Stepwise edits to a nanobody against a Halanaerobium terminase

Target, terminase from Halanaerobium (possibly a single domain of it): MSRKIGRTKDNELIKVYSAAEKYVVDIDSVTIGQFDTPGKAEEVAKVEMLRSYGLDYEQAREIVNSNIIISYNFLSDWKEKTDQKVEVVQKGKKWITKINGAYRGEADTKEDAERTADFILVSKQHPKWTVQQCWDYVDQERGS

Starting nanobody, numbered sequentially along the chain rather than by an antibody scheme: EVQLVESGGGLVQAGGSLRLSCVASGIDTSNIEQAWYRQPPGNERDWVATIIKRYTFYADSVKGRFTVSRDNAKNTLYLQMNSLEPEDTATYYCWDDFRQIWGQGTLVTVSS

All structures and binding effects described here came from computation, and none was measured.

The first step was F98E, in the binder's CDR3, where Phe98 had packed on target Ile69. The variant ranked far worse than the starting sequence. No reliable pose was obtained, plausibly because a charged carboxylate is a poor substitute for an aromatic ring against an aliphatic side chain. The starting sequence remained the working design.

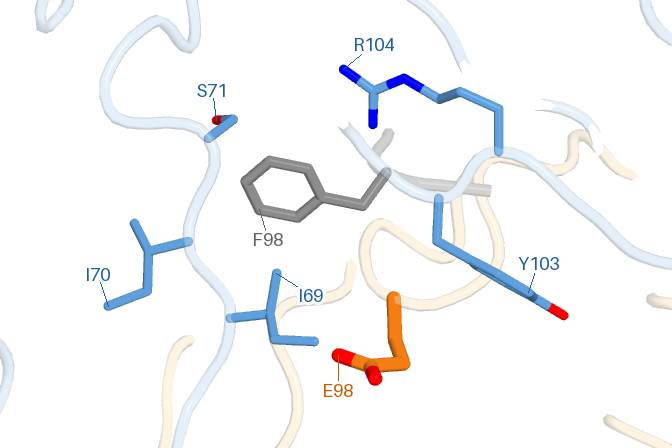
F98E laid onto the earlier pose near target Ile69, Tyr103 and Arg104, with the old side chain gray, the new one orange and target residues blue. Dashes in these pictures mark polar contacts in a single prediction; only those that persist from model to model count as bonds in the text.

K53L replaced the binder's Lys53, a CDR2 residue resting on target Ile68. Predicted affinity fell sharply, and the edit was set aside. Leu53 reached target Glu62 and Ile63 as well as Ile68, but binder Glu33 left target Ile70, and binder Tyr93 lost its hydrogen bond to the backbone of target Val131. These distant losses may have outweighed the added packing.

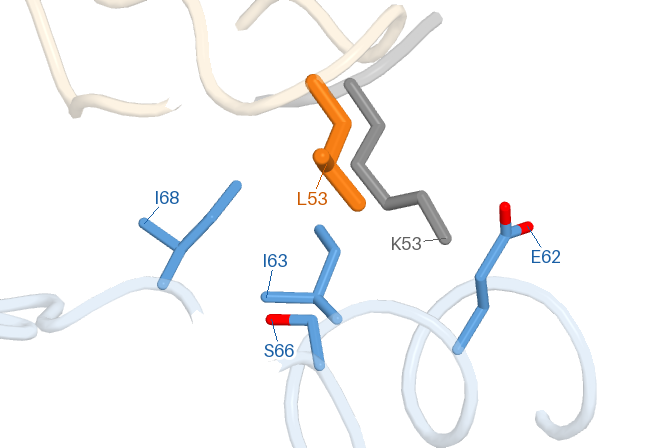
K53L beside target Glu62, Ile63, Ser66 and Ile68.

The next step, R99V, altered a CDR3 arginine that had no persistent contact with the target. It was predicted to be very harmful and was not kept. Val99 only grazed target Arg104 and Gly105, while binder Glu33 came away from target Ile70. These small differences did not readily explain so large a drop.

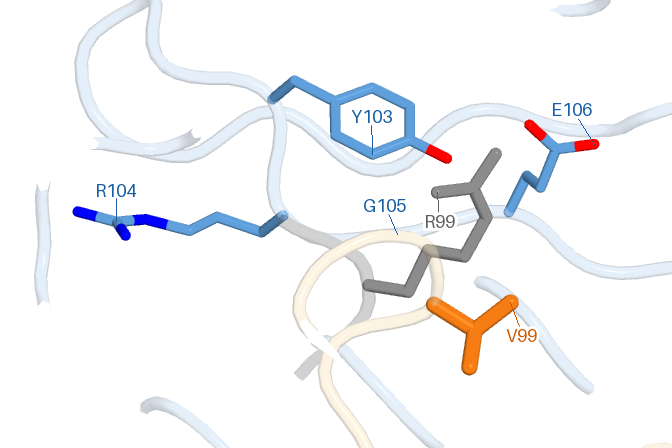
R99V beside target Tyr103, Arg104, Gly105 and Glu106.

In CDR1, N31V changed an asparagine that only brushed target Ile68. The variant ranked far below the working design and was dropped. It could not be placed on the target with confidence. So light a contact hardly accounted for this, although a β-branched valine may have disturbed the loop's shape.

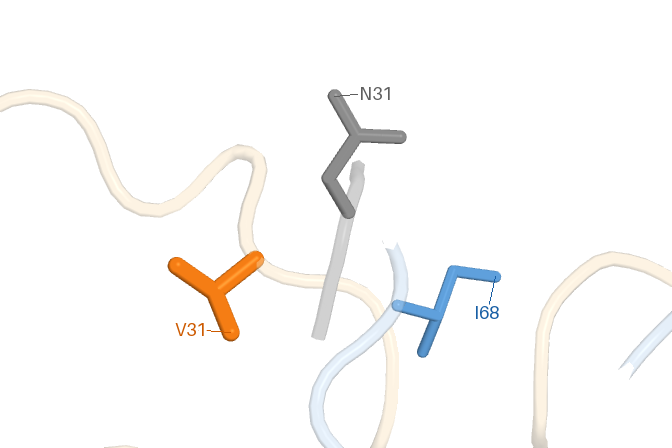
N31V laid onto the earlier pose near target Ile68.

Y55T replaced the binder's Tyr55 in CDR2, which had packed on target Leu55, Gln59, Glu62 and Ile63 and hydrogen-bonded to Glu62. Predicted affinity fell steeply, so the tyrosine stayed. No dependable pose emerged. Threonine retains a hydroxyl but probably lacked the reach and broad flat surface needed to cover this largely helical patch.

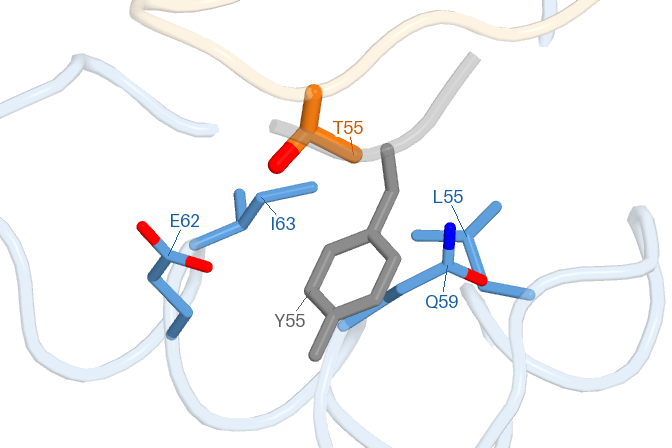
Y55T beside target Leu55, Gln59, Glu62 and Ile63.

E33L and F57K were made together. Binder Glu33, in CDR1, had packed on target Ile70 and hydrogen-bonded to both the backbone and side chain of Ser71; binder Phe57, in CDR2, had lain against target Leu50, Tyr53, Leu55 and Phe74. The pair ranked far worse and was discarded. Its pose was uncertain. Removing hydrogen bonds and putting a charge into a hydrophobic patch were both plausible causes, which this step could not separate.

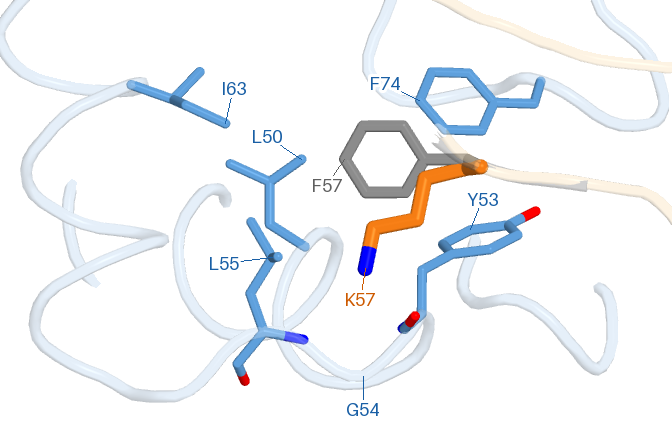
F57K laid onto the earlier pose near target Leu50, Tyr53, Leu55 and Phe74.

F57M was then combined with F98E, replacing the binder's rings on that same hydrophobic patch and on target Ile69, respectively. The combination was predicted to be strongly harmful and was not adopted. Again the binder found no convincing placement. Because F98E alone had done the same, little could be inferred about methionine at position 57.

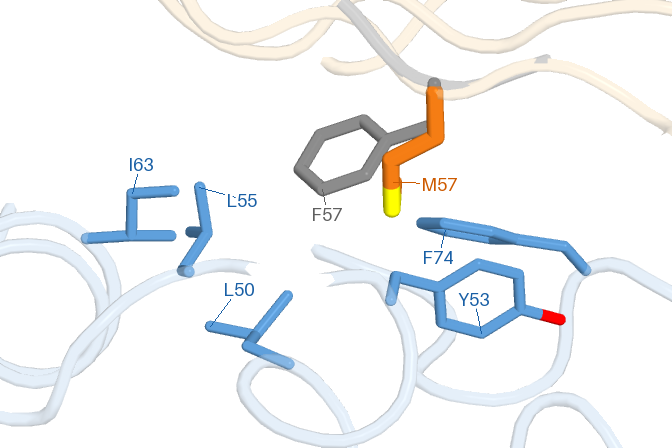
F57M laid onto the earlier pose near target Leu50, Tyr53, Leu55 and Phe74.

Another step paired K53L with D97N. Binder Lys53 had rested on target Ile68, and binder Asp97, in CDR3, on target Ser71. Predicted affinity rose, and this variant became the working design. Leu53 packed on target Glu62, Ile63 and Ile68, and Asn97 hydrogen-bonded to the backbone of target Ile69, although binder Glu33 and Tyr37 lost their packing on target Ile70 and Trp78, respectively. Since K53L alone had ranked far worse, D97N evidently made the difference in this background, perhaps because an amide can donate a hydrogen bond to a backbone carbonyl whereas a carboxylate cannot. D97N was not tried alone, so whether the leucine helped remained open.

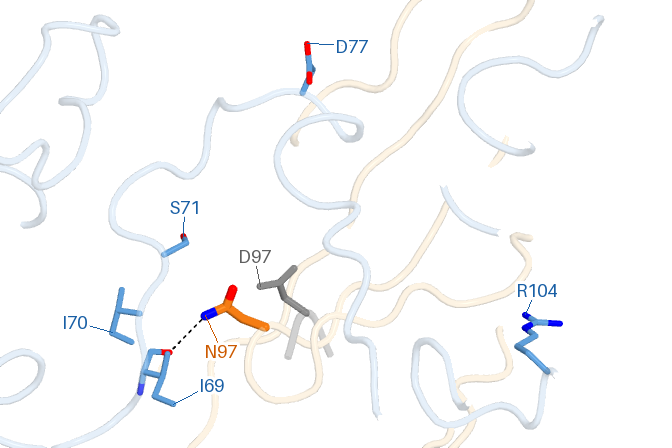
D97N beside target Ile69, Ile70, Ser71, Asp77 and Arg104.

Y55K was applied to this new background, where binder Tyr55 still covered target Leu55, Gln59, Glu62 and Ile63 and hydrogen-bonded to Glu62. The variant ranked far worse and was not retained. It yielded no trustworthy pose. Lysine could in principle pair with target Glu62, but, as with threonine, losing the ring's packing seemed to matter more.

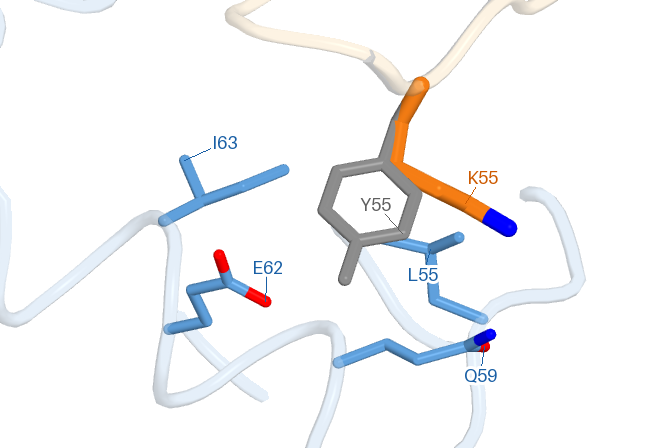
Y55K laid onto the earlier pose near target Leu55, Gln59, Glu62 and Ile63.

E33L was next made by itself, replacing the binder glutamate that hydrogen-bonded to the backbone and side chain of target Ser71. A large fall in predicted affinity followed, and Glu33 was kept. The complex could not be modelled reliably. Leucine's side chain cannot form hydrogen bonds, which suggested that this polar link helped to locate the binder.

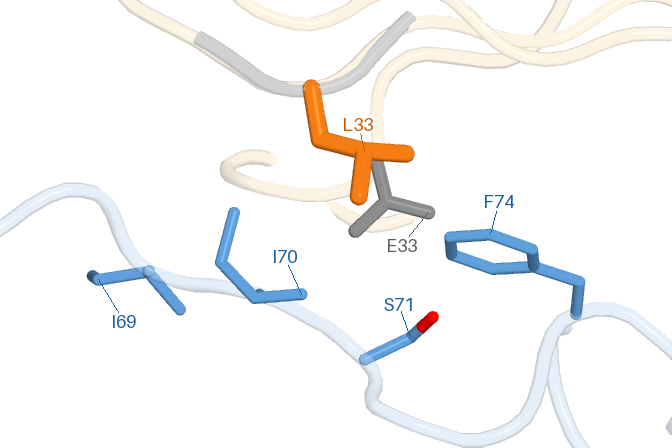
E33L laid onto the earlier pose near target Ile69, Ile70, Ser71 and Phe74.

Y55R and F98W together replaced the binder's tyrosine on the target patch around Glu62 and its phenylalanine on target Ile69. The result ranked well below the working design, by a wide margin, and was abandoned. No credible pose was found. The earlier substitutions of Tyr55 made the arginine a likely cause, but the bulkier tryptophan could be neither blamed nor cleared.

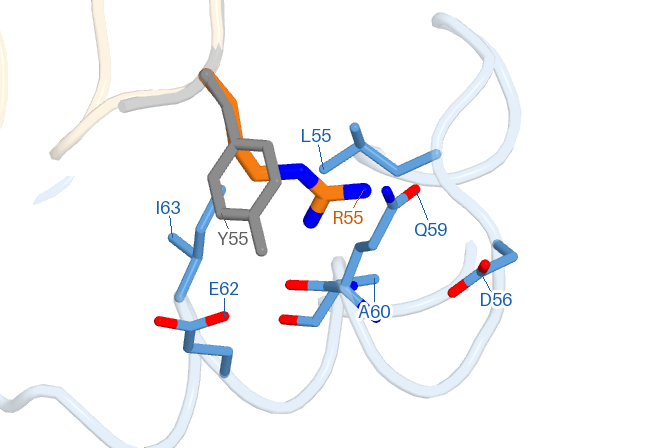
Y55R laid onto the earlier pose near target Leu55, Asp56, Gln59, Glu62 and Ile63.

Q100R changed a CDR3 glutamine that, in the working design, made only glancing contact with target Lys81. The edit was predicted to be harmless but no improvement, and it was not carried forward. Arg100 hydrogen-bonded to target Gln84, and the pose shifted. The site appeared to tolerate a longer polar side chain, with the new bond bringing no net gain.

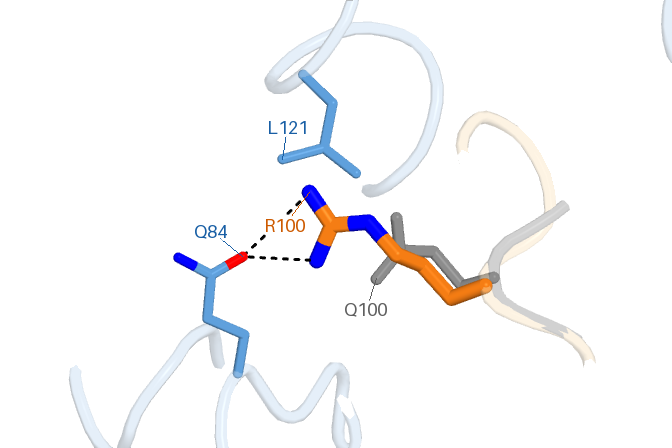
Q100R near target Gln84 and Leu121, with the old binder laid onto the new pose.

E33K and Y58E were introduced together. Binder Glu33 had held target Ser71 through hydrogen bonds, whereas binder Tyr58, in CDR2, had no lasting target contact. Predicted affinity fell heavily, and neither edit was kept. Lys33 packed on target Ile68, hydrogen-bonded to the Phe74 backbone and formed a salt bridge with Asp77, while Glu58 made no stable contact. Binder Trp47 left target Tyr53 and gained contacts with Leu75 and Ser76; binder Tyr37 regained target Trp78 but lost its bond to the Phe74 backbone; and binder Asn31 left target Ile68. As with E33L, losing the Ser71 link was a plausible cause, though Y58E may have contributed.

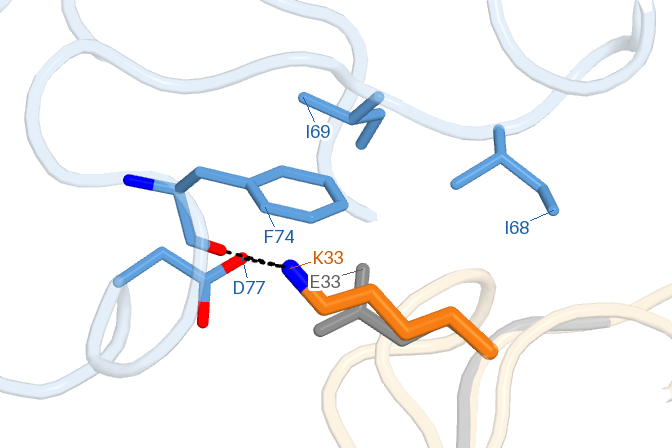
E33K near target Ile68, Ile69, Phe74 and Asp77, with the old binder laid onto the new pose.

I52M altered a CDR2 isoleucine that sat among target Ile63, Ile70 and Phe74. The variant ranked worse, and Ile52 stayed. Met52 kept those contacts and added target Ile68. Binder Glu33, Tyr37 and Leu53 gained packing on target Ser71, Trp78 and Ser66, respectively, while binder Asn31 lost Ile68. The added contacts did not explain the decline; a flexible methionine may have fitted less snugly than a compact, branched isoleucine.

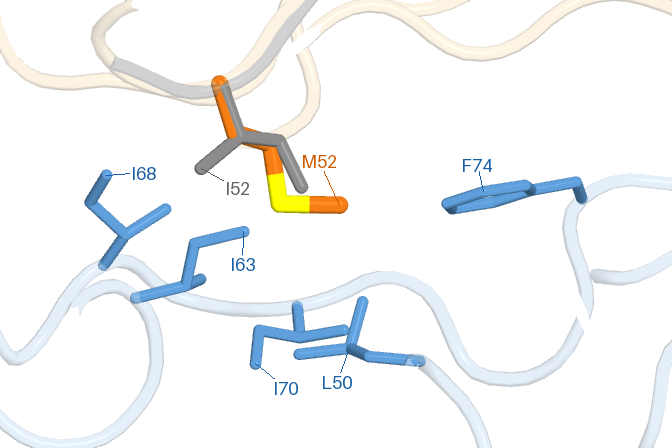
I52M near target Ile63, Ile68, Ile70 and Phe74, with the old binder laid onto the new pose.

F57L replaced the binder ring lying against target Leu50, Tyr53, Leu55 and Phe74. The edit was predicted to be helpful and entered the working design. Leu57 gave up target Leu50 but kept the rest. Binder Glu33, Tyr37 and Arg99 gained packing on target Phe74, Trp78 and Gly105, respectively, and binder Asn31 left target Ile68. A smaller side chain that was still hydrophobic may have let neighbouring parts of the binder settle closer.

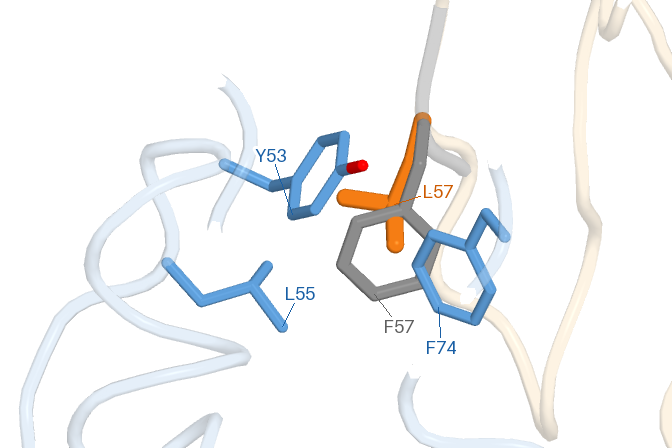
F57L near target Tyr53, Leu55 and Phe74, with the old binder laid onto the new pose.

The best design overall carried K53L, F57L and D97N. It ranked far better than the starting nanobody, and its interface was predicted with confidence.

Final sequence: EVQLVESGGGLVQAGGSLRLSCVASGIDTSNIEQAWYRQPPGNERDWVATIILRYTLYADSVKGRFTVSRDNAKNTLYLQMNSLEPEDTATYYCWDNFRQIWGQGTLVTVSS

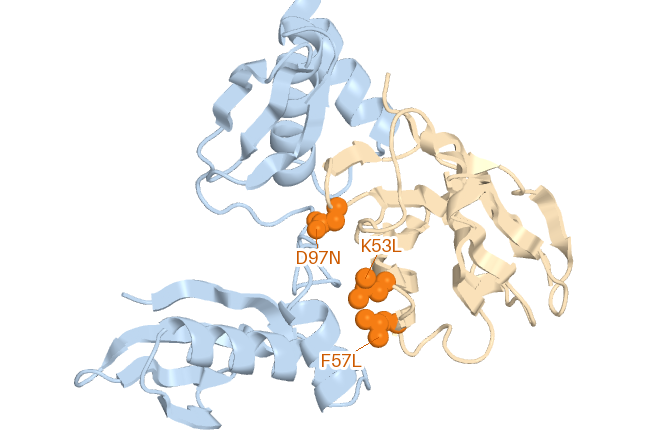
The final complex, with the target pale blue, the binder pale orange and the side chains that differ from the start shown as orange spheres.

The predictions favored hydrophobic CDR2 side chains of particular shapes on the target surface formed by Tyr53, Leu55, Ile63, Ile70 and Phe74: in the binder, isoleucine over methionine at 52, tyrosine at 55 and leucine over phenylalanine at 57. On the target's Ile69–Ser71 loop, they favored binder Glu33 bonded to Ser71, Phe98 packed on Ile69, and Asn97 bonded to the Ile69 backbone, with Leu53 supported only alongside Asn97. The binder's framework, left unedited and therefore untested, supplied much of the remaining modelled interface: Tyr37, Arg45, Trp47 and Trp102 around target Phe74 and Trp78, Gln39 and Tyr93 bonded to the target backbone between Lys128 and Val131, and Glu44 and Asp60 paired with target Lys79 and Lys9.

The predictions argued against threonine or lysine at binder position 55, glutamate at 98, losing the glutamate at 33, and valine at the lightly engaged positions 31 and 99. Binder position 100 tolerated arginine without benefit. Extra contacts alone were a poor guide, and the better-ranked designs preserved the Ser71 hydrogen bonds and the Tyr55 packing while making modest changes around them.